A phenylalanine sits on a loop of our target, beside strands that carry a glutamine, a glutamate and several greasy side chains. The protein is a DUF2158 domain-containing protein from Cytophagales, and our binder is a nanobody. Every structure and outcome you will meet is computed, so the effects on binding, however believable, have not been measured.

Here is the target: MTTETLFREGDEVVVKSARNPIPMIVRQVYLNQPNNSVKYKCSWQLFDGRISNTIYDHADLEFVIPSNQG

And here is the starting nanobody: EVQLVESGGGLVQPGGSLRLSCAASGRTSIIHRMGWYRQAPGKGRELVAGIHVYVGYTGYADSVKGRFTISRDNAKNTLYLQMNSLRPEDTAVYYCAFPKSITGWLFDLDNLYWGQGTLVTVSS

This is the structural model for those sequences.
């Protein structure tokens, strides 16, 4: 945790190493998970107007725009 | 502040092609998503195509898929819509727009900044 910055609500993220990355918005951060894992509810909008939501582990995500969060 | 100026509209015969441009100026760093929309006479505005500026993710309405291509020249801050195989039902005022916030959706029509529009007429 102290060496990696958590994503925050409103951050733009993609799944690491996705061939066709879909930019998503972090909508909720879940801190109280087993093994001190952090999970994120991320959403994106389909071109039929639906909003899709999926929960990802911290390790699966990266910022859309690389940041010197250092 | 961001200003959007569309151009490239006109009169074209069915089956023809047009390329629309949307030049953005000002504080363009707040633009993460952009879309092309159209409004036919007596109808509401509809999203036609969208693009994410940084990752290049694109999507299209079913009615234009395979015929229209959205693209962006990041160096010129210019959004394009290449429209091929035009049909009379494509007749509309075309607008470019982007969400008022970085987290906004292209389908949230009440929370977009809009250009002034460019008229496309497809008629024999």
């Amino acid at each position: 945790m102290t060496t990696e910055t958590l994503f925050r609500e409103g951050d733009e993220v993609v799944v690491k190493s996705a061939r066709n990355p879909i930019p998503m918005i972090v909508r909720q951060v879940y801190l109280n998970q087993p093994n001190n894992s952090v999970k994120y509810k991320c959403s994106w909008q389909l071109f039929d107007g639906r909003i899709s939501n999926t929960i990802y582990d911290h390790a699966d995500l990266e910022f859309v725009i690389p940041s010197n969060q250092g | 502040e961001v200003q959007l100026v569309e151009s490239g509209g006109g009169l074209v015969q069915p089956g023809g092609s047009l390329r629309l441009s949307c030049a953005a100026s000002g504080r363009t760093s707040i633009i993460h998503r952009m879309g092309w929309y159209r409004q036919a006479p007596g109808k509401g505005r509809e999203l036609v195509a969208g693009i994410h500026v940084y990752v290049g993710y694109t999507g299209y309405a079913d009615s234009v898929k395979g015929r229209f291509t959205i693209s962006r020249d990041n160096a010129k801050n210019t959004l394009y819509l290449q429209m091929n195989s035009l049909r009379p039902e494509d007749t509309a005022v075309y607008y470019c727009a982007f969400p008022k916030s970085i987290t906004g959706w292209l389908f949230d029509l009440d929370n977009l900044y809009w250009g002034q529009g460019t008229l496309v007429t497809v008629s024999s």

Numbering runs straight along each chain, with no antibody scheme. Mutated residues always belong to the binder, and the residues they touch belong to the target. At the outset, CDR1 meets the target's Glu12, CDR2 lies around its Pro23, and CDR3 stretches from its Ile25 to that phenylalanine, Phe47.

We begin with His52 to Tyr and Phe107 to Leu. The histidine, in CDR2, hydrogen-bonds to Glu12 and rests against Pro23; the phenylalanine, in CDR3, lies on Gln45, Phe47 and Gly49. The predicted effect is negative, and we keep the starting design. No reliable binding pose emerges, though tyrosine may be too long for the histidine's place.

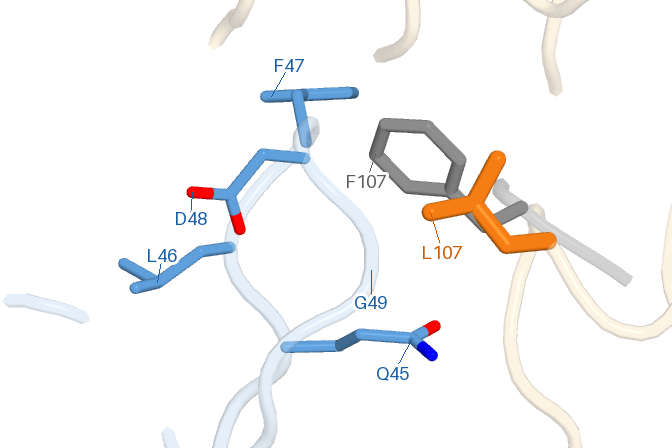
Phe107 to Leu near Gln45, Phe47 and Gly49, with the old side chain gray, the new one orange and target residues blue. Each close-up shows one of several predicted models, with close polar atoms joined by dashes; a bond that most other predictions lack is treated as absent in the text.

Next come His32 to Arg in CDR1 and Leu106 to Tyr in CDR3. The histidine hydrogen-bonds to Glu12, while the leucine only grazes Gln45. This pair is expected to help, and becomes the running best. Arg32 forms a salt bridge with Glu12, and Tyr106 packs against Phe47 while making a backbone hydrogen bond to Gln45. Charge pairing and ring contact could both contribute.

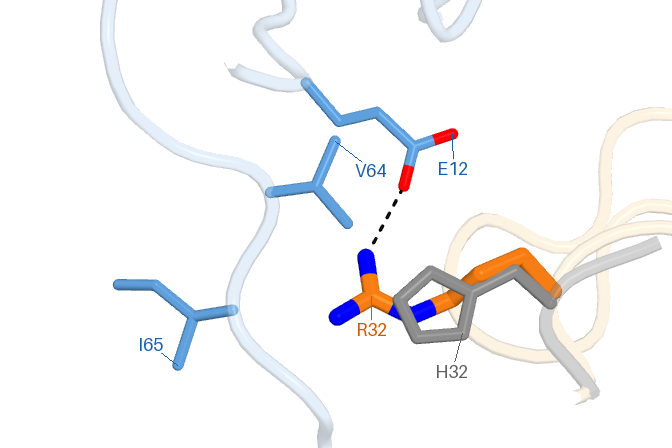
His32 to Arg, with the target's Glu12, Val64 and Ile65.

Now take Arg32 to Lys and Tyr106 to Thr, at the residues holding Glu12, Gln45 and Phe47. The result is computed to be strongly unfavorable, with no dependable pose. Lysine keeps the charge but lacks arginine's forked hydrogen-bonding tip, and threonine has no ring; either may matter.

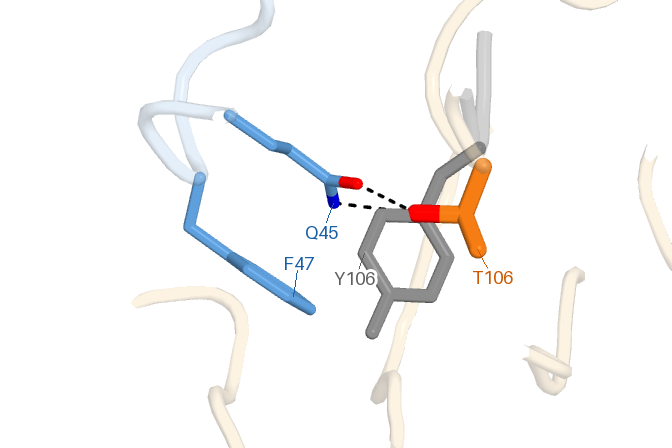
Tyr106 to Thr beside the target's Gln45 and Phe47.

The following round pairs Trp105 to Phe with Phe107 to Thr. The tryptophan, in CDR3, covers Ile25, Ser43, Trp44, Gln45 and Ile51, and the phenylalanine runs along Gln45 and Phe47 through Gly49. The predicted effect is positive, and both mutations are carried forward. Phe105 covers the same patch with a smaller ring. Thr107 gives up the loop contacts but adds a hydrogen bond to Gln45, perhaps a good trade beside that polar amide.

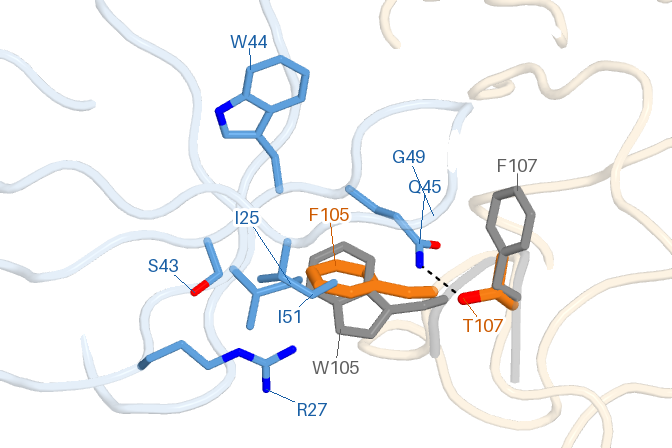
Trp105 to Phe and Phe107 to Thr, with target residues including Ile25, Trp44 and Gln45.

Consider Tyr54 to His with Phe105 to Asn. The tyrosine, in CDR2, leans on Pro66, and the phenylalanine occupies the patch around Ile25 and Ile51. These are expected to hurt badly. The complex cannot be placed with confidence, possibly because a small amide covers isoleucines poorly.

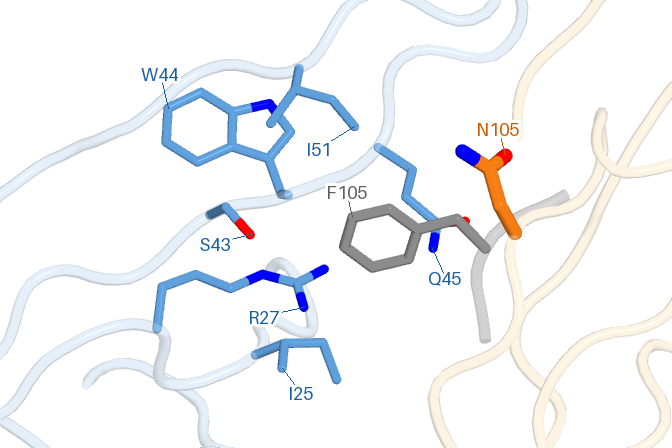
Phe105 to Asn among the target's Ile25, Trp44 and Ile51.

We turn to Tyr57 to Ile in CDR2 and Thr103 to Ile in CDR3. The tyrosine spans Ile22, Pro23, Trp44 and Phe47; the threonine sits against Gly10 and Ile25. Here the predicted effect is sharply negative, and the pose is uncertain. A short, branched side chain probably cannot span what the ring does.

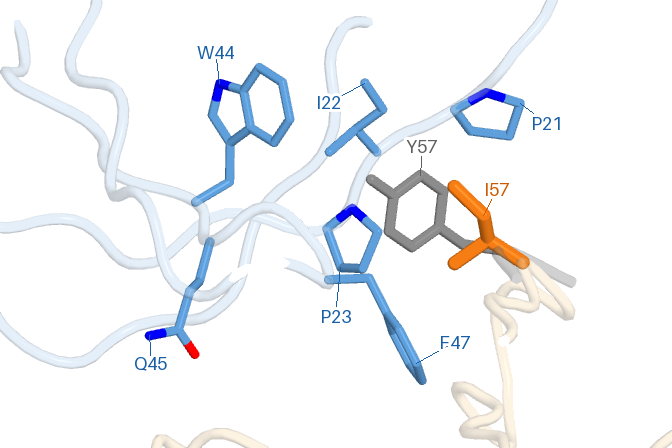
Tyr57 to Ile near the target's Ile22, Pro23 and Phe47.

What about Tyr57 to Trp, together with Phe105 to Gln? These are the rings on Pro23 and Ile25, respectively. The combination is computed to be very unfavorable and yields no trustworthy pose. Tryptophan may crowd its site, or glutamine may be too polar for its own.

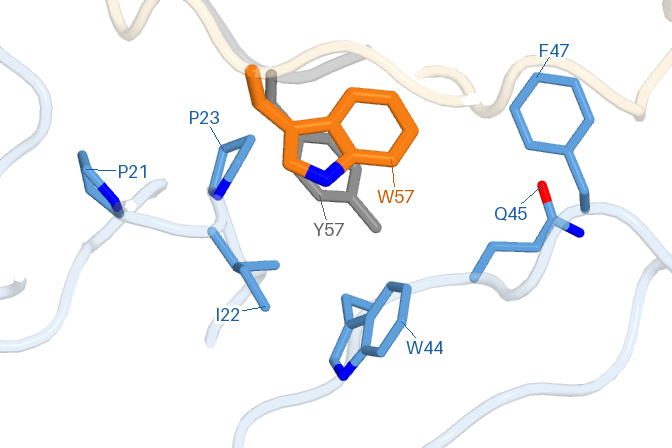
Tyr57 to Trp, with the target's Pro23, Trp44 and Phe47.

Phe105 to Trp and Tyr106 to Leu restore the starting residues where the rings meet Ile25, Ile51 and Phe47. The reversal is expected to hurt. Trp105 keeps most of the patch but misses Ile51, and Leu106 merely brushes Gln45. The binder's Tyr57 also loses Phe47, and Thr107 its backbone bond to Gln45, suggesting that these contacts support one another.

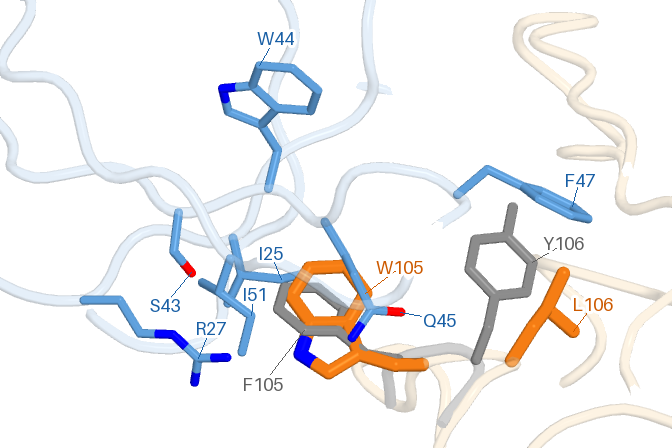
Phe105 to Trp and Tyr106 to Leu, with the target's Ile25, Gln45, Phe47 and Ile51.

Then we have Arg32 to Pro and Tyr106 to Ala, at the salt bridge to Glu12 and the ring against Phe47. The prediction is heavily negative, with no credible pose. Proline has no charge and constrains the backbone, while alanine offers little surface, so both are suspects.

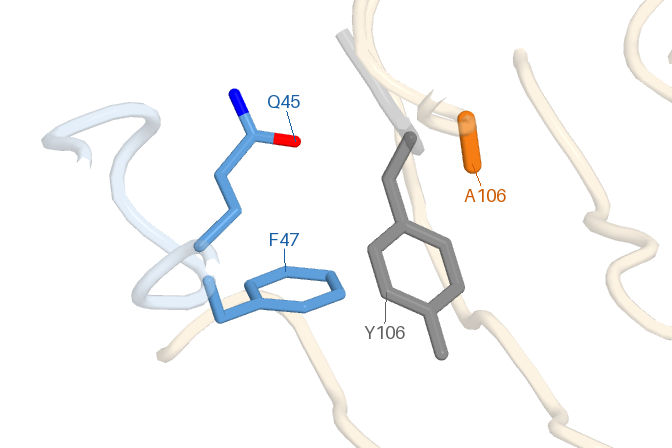
Tyr106 to Ala next to the target's Gln45 and Phe47.

In the next round, Tyr54 to Gln accompanies Phe105 to Gly. The old residues touch Pro66 and the Ile25 patch, respectively. This is computed to be highly unfavorable. There is no firm pose to inspect, but glycine would presumably leave the patch bare and loosen CDR3.

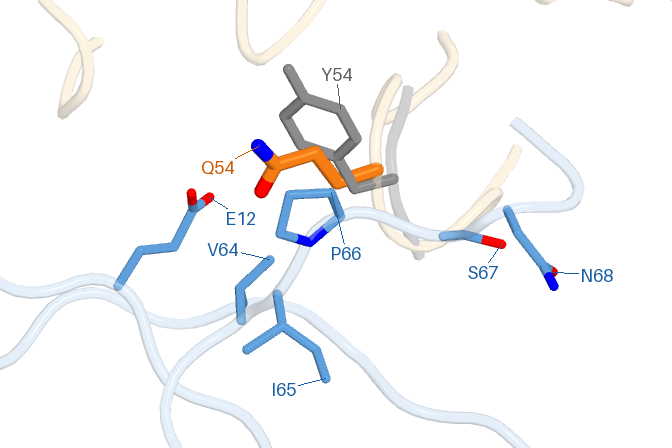
Tyr54 to Gln near the target's Val64, Pro66 and Ser67.

Within CDR2, we try Tyr54 to Trp and Gly59 to Asp. The tyrosine rests on Pro66, and the glycine hardly reaches Phe47. Expect these to hurt considerably: the modelled pose is unreliable. The larger ring may not fit, or a carboxylate may be unwelcome beside Phe47.

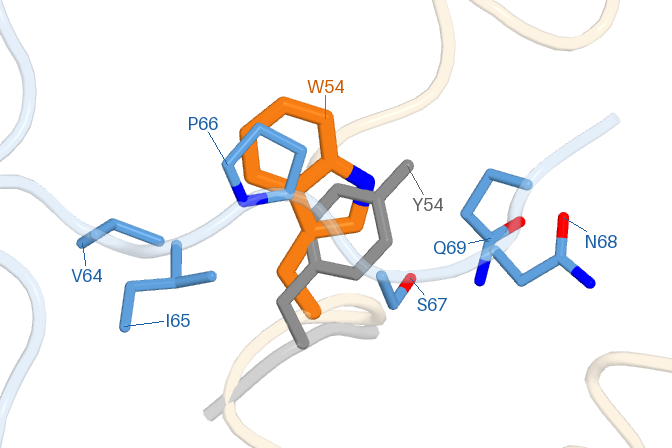
Tyr54 to Trp alongside the target's Ile65, Pro66 and Ser67.

Gly50 to Ile in CDR2 and Ile102 to Thr in CDR3 change residues that just skim Phe47 and Ile25, respectively. Their predicted effect is negative. Ile50 does pack against Phe47, and Thr102 stays marginal, but the binder's Tyr57 loses Phe47 and Phe105 loses Ile25. The added bulk may shift the binder off better contacts.

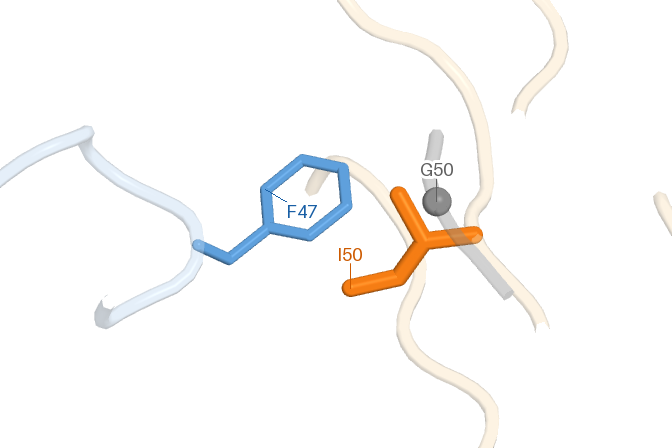
Gly50 to Ile beside the target's Phe47.

Back in CDR3, the mutations are Phe105 to Tyr, on the Ile25 patch, and Thr107 to Phe, where threonine hydrogen-bonds to Gln45. The pair is computed to be unfavorable. Tyr105 gains hydrogen bonds to Arg27 and Ser43, and Phe107 regains the loop, but the threonine's extra bond goes, as does the bond from the binder's Arg33 to the Pro23 backbone. The new hydrogen bonds may not repay the cost of shedding water.

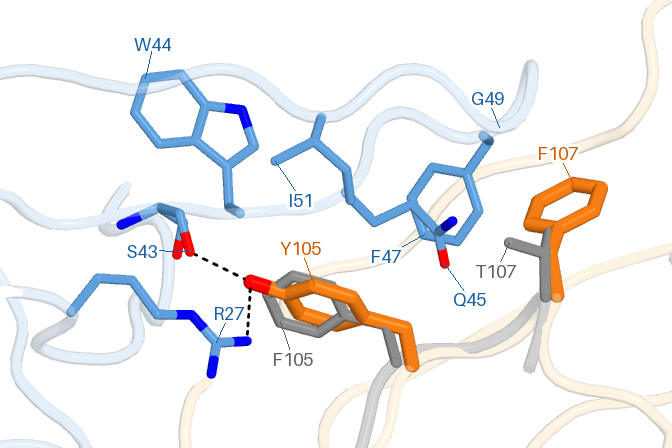
Phe105 to Tyr and Thr107 to Phe, with the target's Arg27, Ser43, Gln45 and Phe47.

Now for Gly56 to Arg and Thr58 to Tyr, both in CDR2. The glycine has no lasting target contact, and the threonine scarcely meets Phe47. The predicted effect is strongly positive, giving a new running best. Yet Arg56 only brushes Pro21 and Tyr58 only brushes Phe47, while the binder's Tyr106 adds packing against Gln45. These contacts do not explain so large a gain.

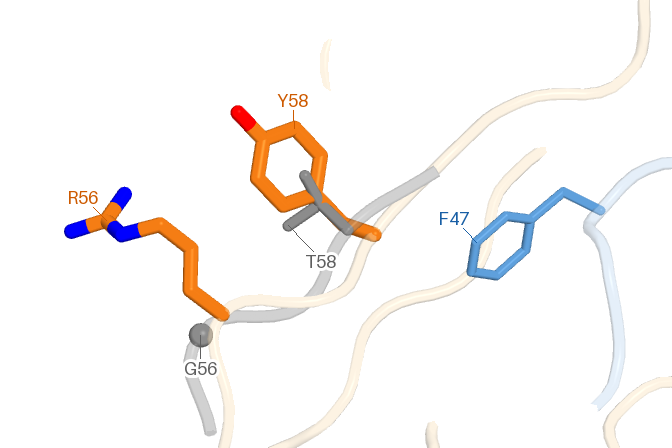
Thr58 to Tyr and Gly56 to Arg, with the target's Phe47.

From there we make Gly59 to Ile, at the edge of Phe47, and Tyr106 to Gln, where the ring lies on Gln45 and Phe47. This is expected to hurt a great deal. Ile59 touches both target residues, and Gln106 hydrogen-bonds to Gln45, but it leaves Phe47, and the binder's Thr107 loses its backbone bond to Gln45. Isoleucine seemingly cannot stand in for the missing ring.

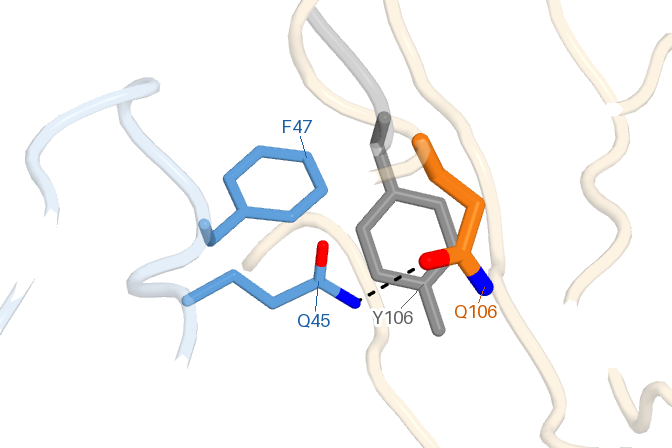
Tyr106 to Gln facing the target's Gln45 and Phe47.

Another round brings Tyr54 to Val, where the ring lies on Pro66 and Ser67, and Gly59 to Lys, near Phe47. The outcome is computed to be severely unfavorable. Val54 touches Val64 through Pro66, and Lys59 bonds to the backbone of Gln45 and Leu46. Meanwhile the binder's Tyr57 loses Phe47 and its own bond to the Gln45 backbone, so lysine may be displacing it.

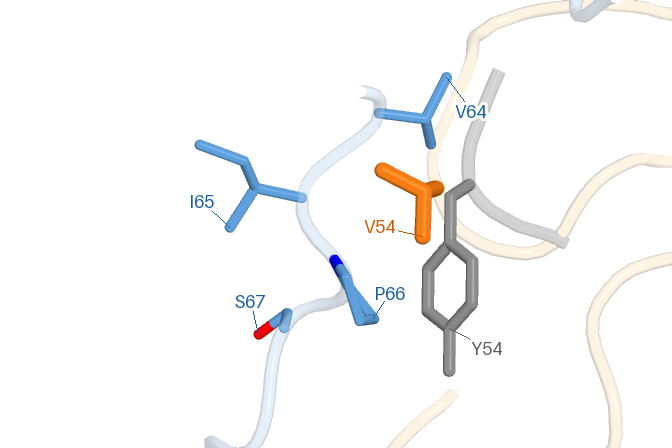
Tyr54 to Val, with the target's Val64 through Ser67.

Take Arg32 to Lys with Tyr54 to Asp. The arginine pairs with Glu12, and the tyrosine packs against Pro66 and Ser67. The predicted effect is negative. Lys32 makes no salt bridge and just grazes Pro66. Asp54 hydrogen-bonds to Ser67 but sits close to Glu12, so repulsion probably replaces some attraction.

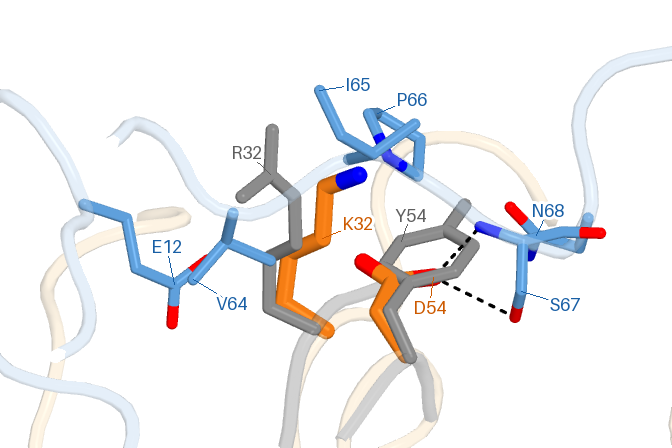
Tyr54 to Asp and Arg32 to Lys around the target's Glu12, Pro66 and Ser67.

Then come Tyr57 to Met and Thr103 to Phe. The tyrosine contacts Ile22, Pro23 and Phe47 and bonds to the Gln45 backbone; the threonine meets Gly10 and Ile25. The pair is expected to hurt greatly, and no convincing pose results. Methionine lacks both ring and hydroxyl, and phenylalanine may be too bulky beside Gly10.

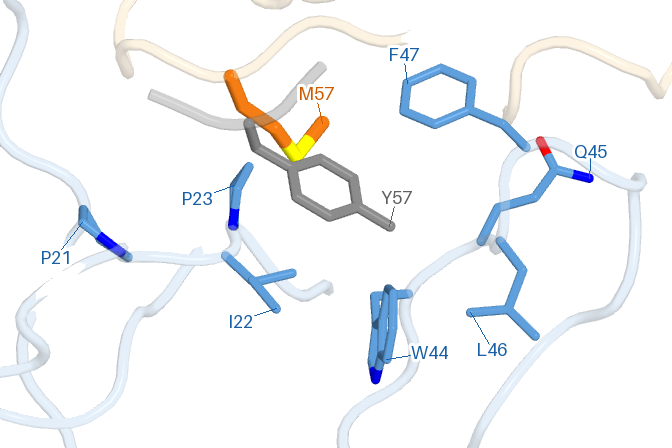
Tyr57 to Met near the target's Pro23, Gln45 and Phe47.

The best design overall carries Arg32, Arg56, Tyr58, Phe105, Tyr106 and Thr107. It is predicted to be far better than the start, with moderate confidence in its interface.

Here is its sequence: EVQLVESGGGLVQPGGSLRLSCAASGRTSIIRRMGWYRQAPGKGRELVAGIHVYVRYYGYADSVKGRFTISRDNAKNTLYLQMNSLRPEDTAVYYCAFPKSITGFYTDLDNLYWGQGTLVTVSS

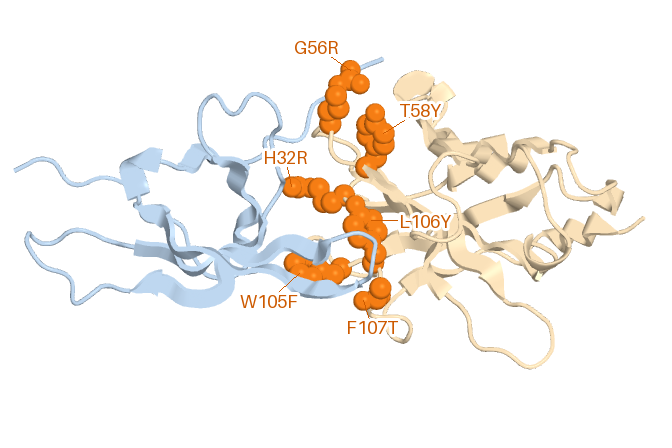
The final complex, with the target pale blue, the binder pale orange and the changed side chains as orange spheres.

So what does this target want? Remembering that every mutation came in a pair, the predictions favor binder arginines at 32 and 33, with His52, around the target's Glu12. They favor tyrosines at 57 and 106 against its Phe47 and Gln45, a plain phenyl ring at 105 on its Ile25 patch, and threonine at 107 bonding to its Gln45. Tyr54 suits the target's Pro66, and a compact Thr103 suits its Gly10. Arg56 and Tyr58 are favored together, for unclear reasons. The same predictions argue against lysine at 32, acid near Glu12, small or polar replacements for the rings at 105 and 106, and side chains on the binder's Gly50 and Gly59.